The starting design is a nanobody that lays its CDR1 across the strands of a bacterial phosphoesterase and gathers side chains around the target's N-terminal segment.

Target sequence: MPWPRSRPSSRGARSAPGTRSCSPSPGTGSRRRRGERVLIGLVSDTHDHLDHLRRALVLCRRRGAELILHAGDFVSPFTAEPFRELDLRVIGVYGNNDGDKLHLRERFSGVGELHFGPHEIELAGRQIVLLHEPRALEALVASGRYALVVYGHTHRPEVRPGLPVVVNPGECAGWLTNRPTCAVVDLATLRAEVLDLG

Starting nanobody: QVQLQESGGGLVEAGGSLRLSCLGSGLYAILYRMGWFRQAPGKEREFVASIRLLSGSTNYADSVKGRFTISRDNAKNTVYLQMSSLKPEDTAVYYCAGREFGGVDVWGQGTQVTVSS

Structure prediction before any mutation:
Amino acid sequence: MPWPRSRPSSRGARSAPGTRSCSPSPGTGSRRRRGERVLIGLVSDTHDHLDHLRRALVLCRRRGAELILHAGDFVSPFTAEPFRELDLRVIGVYGNNDGDKLHLRERFSGVGELHFGPHEIELAGRQIVLLHEPRALEALVASGRYALVVYGHTHRPEVRPGLPVVVNPGECAGWLTNRPTCAVVDLATLRAEVLDLG
Amino acid sequence: QVQLQESGGGLVEAGGSLRLSCLGSGLYAILYRMGWFRQAPGKEREFVASIRLLSGSTNYADSVKGRFTISRDNAKNTVYLQMSSLKPEDTAVYYCAGREFGGVDVWGQGTQVTVSS
């Protein structure tokens, strides 16, 4: 049985009446239509710069992302507030500068989950690994297990196309680089793009 | 990577009330929408209610509007179905369901609700 708000193949198109019933079963897998974009936002190294984080989240949302992956170095528990304000879910890993992990976890309650990296996520049939420090990066790439590898720490944005696609969204804060960035990736195509925050 | 477990079902007299709970475990943050479906003996599974977890926006089947209320507590990874003014026609196995970002559906095992006349 479909959810009442099924997604049509095109906007505004009325589906032709089906002559056959379509009945999903309990435990059935994905009902996502082929070709639909699945955009997620990527941020890292926000280092308590809440204004730049808000810019990143607005850009990601405008591109159609409703889920954000954070590759670490939040620093302050107040980092949760822009996600709450903008109604965006977040899954993150702790970075090397995240000392107050208990208060970070408590503050993200309800909007996100924070994990020790490397952290594996499956979305839209794509295996993803999220980590902060790239110490194990090349081993994870070589493993053949992932479609997307997201990392942080270096403050240098990177998009390495291929399988896996490897993305560092760069330094969201811009404290060190004077180039605040984030990224988006479409899980249907594995195309990623770094976005400058200005 | 997400598991859903329903609770709160049971036997209740017509006109009574029950509250169902659906507890999510695992990587709950990948869900954007939760809902309740039900299946009566000999019938197809049907939609009851849904809620978008972030906005709180709800949707109800016509047969339950005004009697059932869906709510969520994202801090507890839980969705509730408050059922009031229950009728024998509400007798069914109630299933919790979740939608992941990217379109994968997750289902619970179901909990029996029986409404006696």

Numbering is sequential along each chain, with no antibody scheme. The structures are models, so every effect on binding described here is a prediction.

In CDR1, L27, A29 and I30 rest on the target's I91, I121 and L123, while the loop's backbone hydrogen-bonds to target E113 and R89. CDR2 meets target D87 to R89 and forms a salt bridge with E66. The target's W3 nestles among binder R33, F37, S50, A97, R99 and D105. Each round is compared with the reference, the best design so far, and every swap is in the nanobody.

The first round is A29H/M34L. A29 lies against target I91 and E113, and M34 only grazes W3. Computed binding goes down sharply, and the model finds no convincing placement. A histidine may be too large so close to the strand, though M34L could also disturb the nanobody's core.

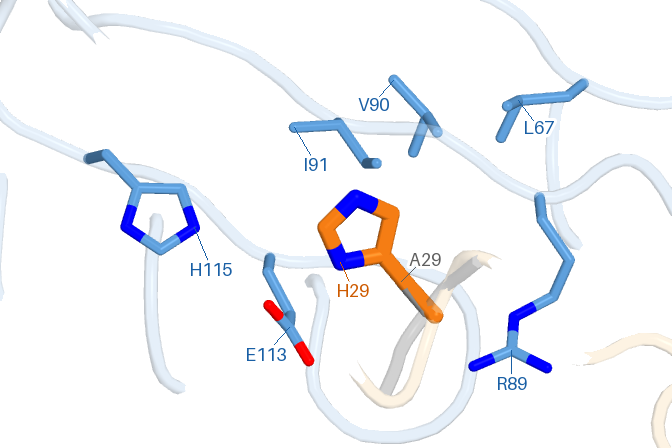
A29H overlaid on the earlier pose near target R89, I91 and E113, with the old side chain gray, the new one orange and target residues blue. Only one of the repeated predictions is pictured each time, with dashes for its possible hydrogen bonds; the discussion ignores those that don't recur across predictions.

Next comes S55D/R99I, where S55 makes a backbone hydrogen bond with target D87 and R99 flanks W3. The predicted effect is strongly negative, with no reliable pose. An aspartate could be repelled by D87, and isoleucine lacks arginine's reach along an indole ring, but the two effects cannot be separated.

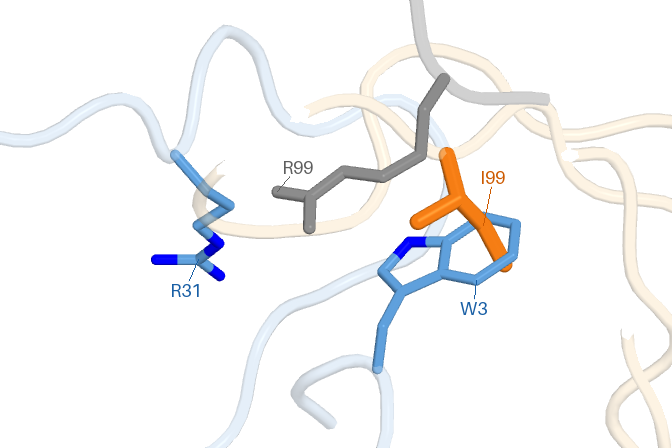
R99I overlaid on the earlier pose, with target W3 and R31.

G98V/G102E replaces CDR3 glycines that brush target W3 and V38/A124, respectively. Predicted binding is much weaker, and the docking becomes uncertain. Perhaps the loop needs glycine's backbone freedom or has no room for these side chains.

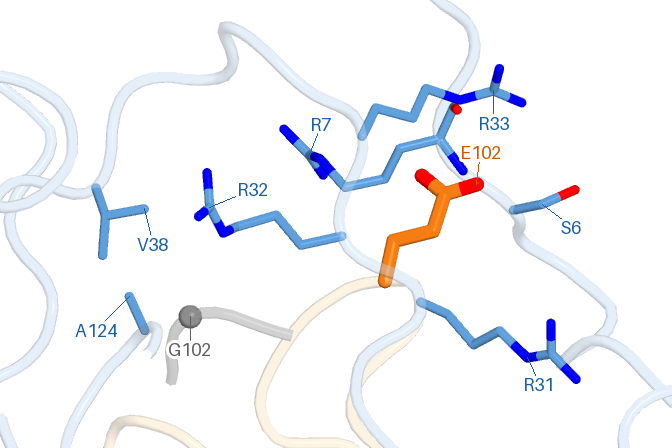
G102E overlaid on the earlier pose, near target R31 to R33, V38 and A124.

A29V/R99M revisits the alanine on target I91 and E113 and the arginine beside W3. This design is far inferior by the score and has no trustworthy pose. Both positions have now fared badly with different replacements, suggesting a need for smallness at 29 or a positive charge at 99, although neither has been changed alone.

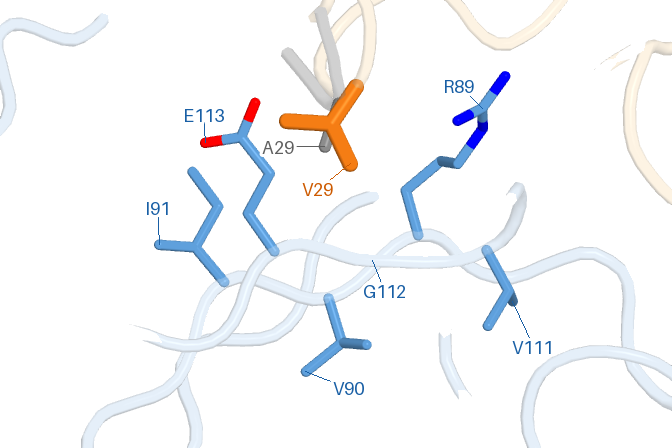
A29V with target R89, I91 and E113.

R33K alters a CDR1 residue that leans on target W3. Computed binding goes up, and this becomes the reference. Lysine keeps the same contact, so the contacts do not explain the gain; its slimmer tip may fit the crowded site more easily.

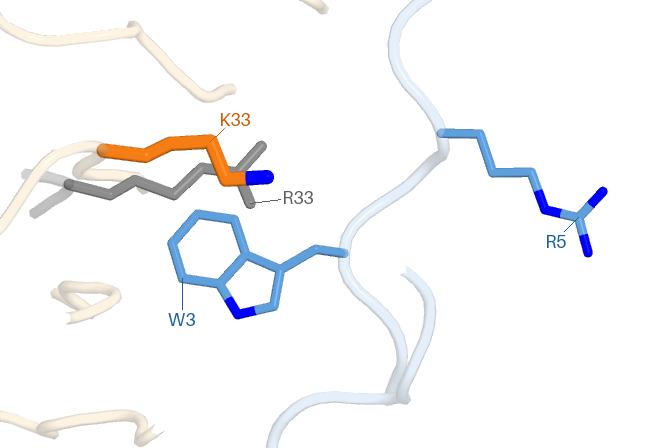
R33K beside target W3 and R5.

In L27N/V104T, the leucine sits on target I91 and I121, while the valine has no lasting contact. The predicted effect is positive, and both swaps are carried forward. N27 still touches I91 and hydrogen-bonds to target H119 and the E120 backbone, while T104 stays clear. Binder A29 shifts its packing from E113 to R89, and binder R52 loses its salt bridge. The new hydrogen bonds may help, but so might a more polar surface at 104.

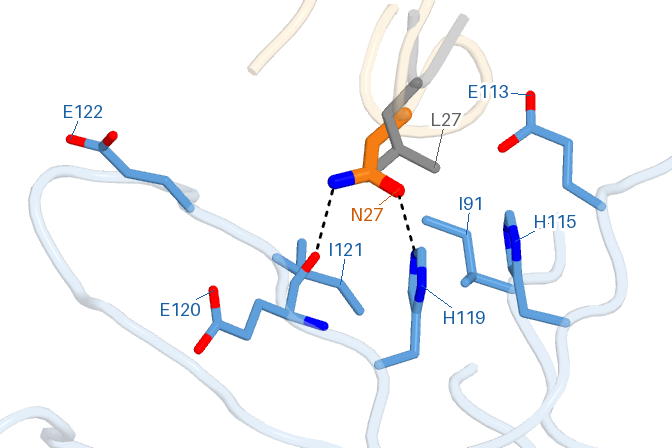
L27N among target I91, H119, E120 and I121.

L54I reshapes the CDR2 side chain resting on target D87, L88 and R89. Predicted binding is weaker, so leucine stays. Isoleucine trades L88 for V111, binder R52 pairs with target E66 and D87, and binder N27 leaves I91. Branching near the backbone may shift the fit, but these mixed changes give no clear cause.

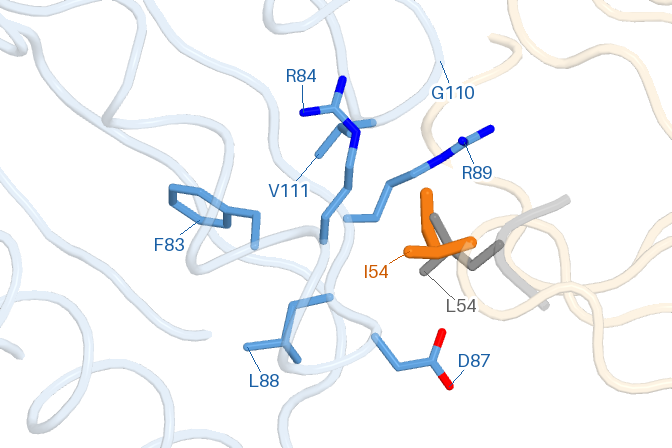
L54I with target D87, L88, R89 and V111.

Y32F removes a hydroxyl from a CDR1 residue with no persistent target contact. Computed binding goes down steeply. F32 makes no steady contact either, while binder N27 loses target I91 and A29 rearranges against R89 and E113. The hydroxyl may support the loop's shape, something the interface contacts cannot establish.

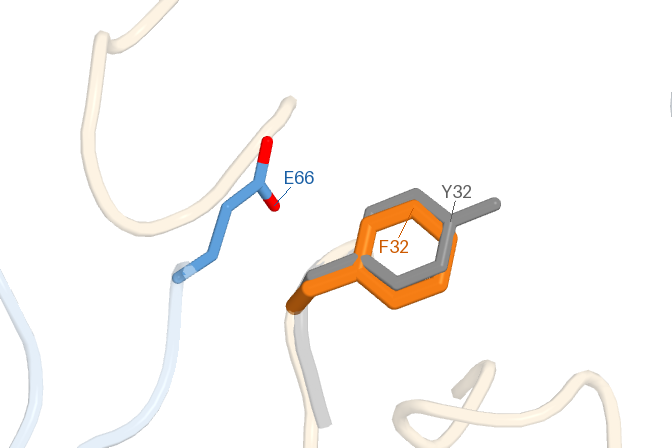
Y32F and target E66.

Y28D/F101K exchanges two aromatics for charges. Y28 has a backbone hydrogen bond with target E113, and F101 covers E66, L67 and R89. The predicted effect is heavily negative, leaving no dependable pose. Aspartate would sit near the acidic E113, and lysine would give up a flat packing surface while approaching R89; either could be costly.

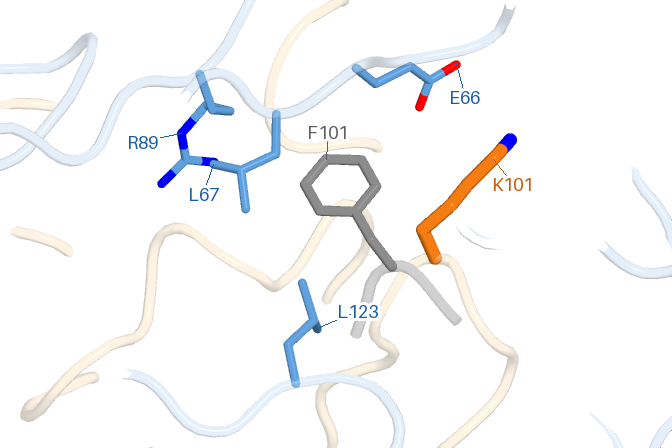
F101K overlaid on the earlier pose, with target E66, L67, R89 and L123.

E100D/F101Y changes the same phenylalanine, on target E66, L67 and R89, along with a glutamate that skims L123 and A124. The pair is superior by the score and enters the reference. Y101 keeps the ring's contacts and adds L123, which D100 also touches. Elsewhere, binder A29 regains target E113 and N27 slips off I91. CDR3 seems to sit more snugly, though the credit cannot be divided.

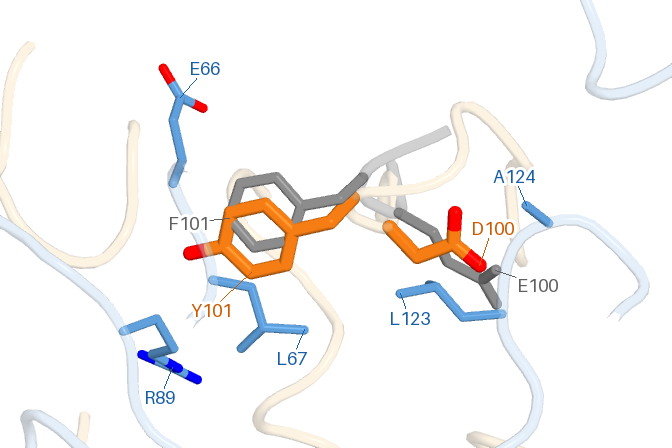
E100D/F101Y with target E66, L67, R89, L123 and A124.

K33N/L53I/D100L replaces the lysine on target W3, a leucine just reaching R89 and the aspartate on L123. Predicted binding is far weaker. N33 still meets W3, but I53 and L100 hold no steady contact, and gains at binder Y28, I30 and Y101 do not compensate. A shorter side chain may cover W3 less well, and the leucine at 100 finds no hydrophobic partner.

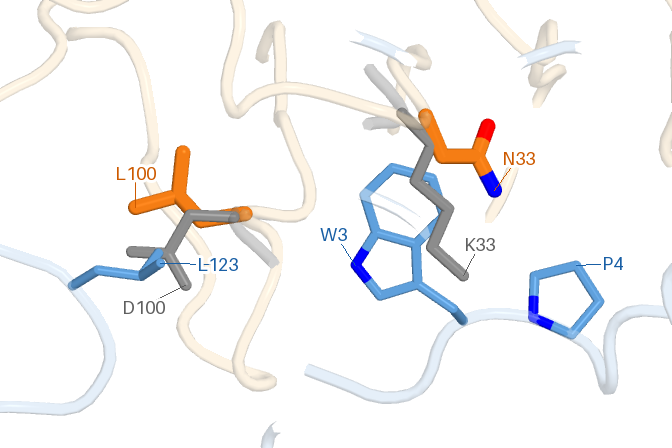
K33N/D100L with target W3, P4 and L123.

R52G/S55P changes CDR2 residues that have no stable target contact in the current reference. Computed binding goes down a long way. Neither replacement engages the target, the pose moves, and binder L54 loses target R89. Glycine loosens a backbone and proline constrains it, so a distorted loop is plausible.

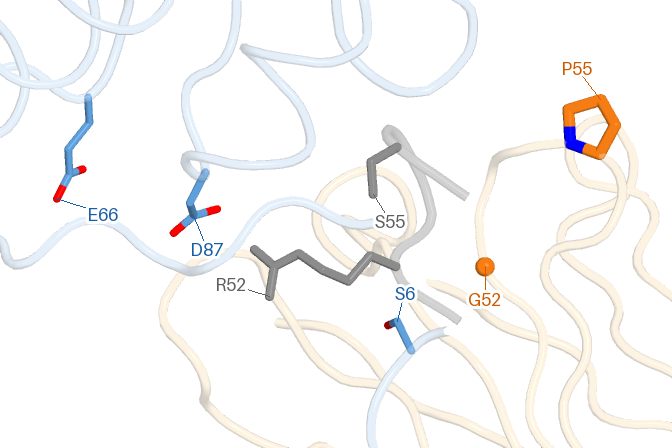
R52G/S55P with target S6, E66 and D87.

In N27L/L54I/G103R, N27 hydrogen-bonds to target H119 and E120, L54 rests on D87 to R89, and G103 lacks a regular partner. Predicted binding is stronger, and all three swaps are kept. L27 again covers target I91, H115 and I121, I54 retains D87 and R89, and binder I30 recovers L123. R103 forms a salt bridge with target E36 and a hydrogen bond to the R37 backbone. Since L54I alone was unfavorable earlier, this new anchor is an attractive explanation, but it is not tested in isolation.

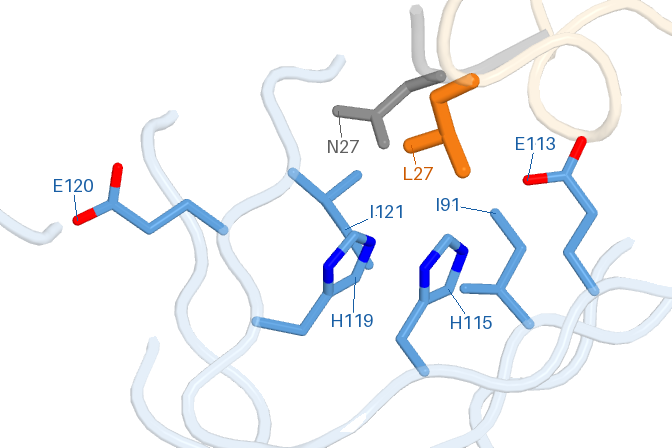
N27L with target I91, H115, H119, E120 and I121.

L27P/I30V alters the leucine on target I91, H115 and I121 and the isoleucine on L123. The predicted effect is negative, and the reference stands. V30 still reaches L123, but P27 loses its hold, binder Q1 leaves target E122, and binder Y28 loses its backbone bond to E113. Proline probably bends CDR1 away from the strands.

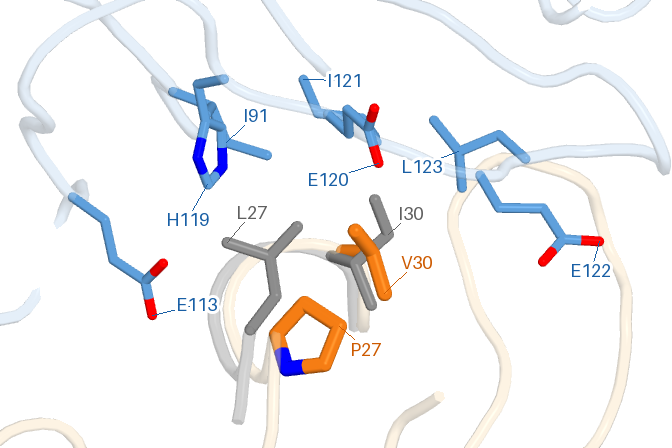
L27P/I30V with target I91, E113, I121, E122 and L123.

D100F/Y101F changes the aspartate on target L123 and the tyrosine on E66, L67 and R89. It is markedly inferior by the score, with no credible placement. Earlier references tolerated F101, so suspicion falls on the bulky ring at 100, echoing the round containing D100L.

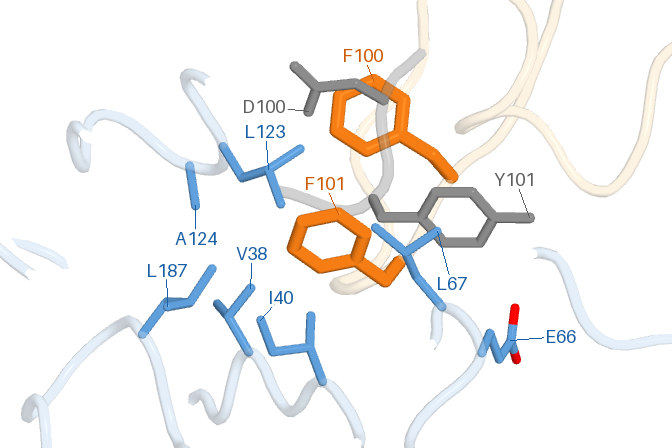
D100F/Y101F with target V38, E66, L67, L123 and A124.

The best design overall is therefore the reference set by N27L/L54I/G103R. It differs from the start by R33K/L54I/E100D/F101Y/G103R/V104T, and its predicted binding is much stronger, with a confidently modeled interface.

Final nanobody: QVQLQESGGGLVEAGGSLRLSCLGSGLYAILYKMGWFRQAPGKEREFVASIRLISGSTNYADSVKGRFTISRDNAKNTVYLQMSSLKPEDTAVYYCAGRDYGRTDVWGQGTQVTVSS

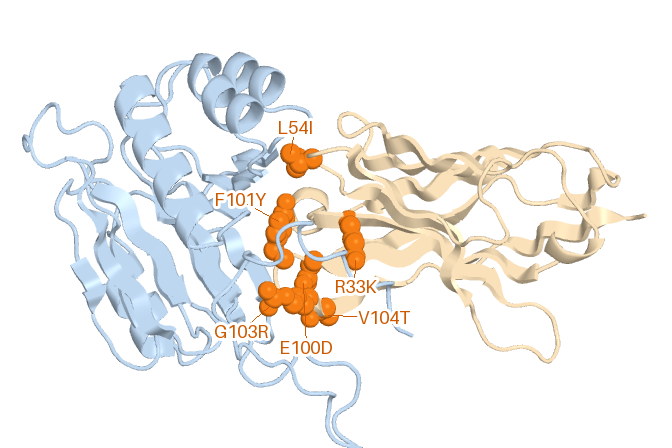
The final complex, with the target pale blue, the binder pale orange and side chains that differ from the start as orange spheres.

The predictions favor a binder that holds both the target's strands and its N-terminal tail. Along the strands, that means a small A29 with CDR1 backbone bonds to target E113 and R89, an aliphatic residue at 30 on L123, and leucine at 27 on I91 and I121, with asparagine a workable alternative. Around target W3, they favor lysine at 33 and the retained F37, R99 and D105. CDR3 does best with a short acidic residue at 100, an aromatic at 101 over target E66, L67 and R89, and arginine at 103 reaching E36.

The predictions argue against losing the Y32 hydroxyl. More tentatively, because these swaps came in combinations, they disfavor bulk at 29, 98 or 102, large hydrophobes at 100, acids at 28 or 55, lysine at 101, glycine at 52 and proline at 27 or 55.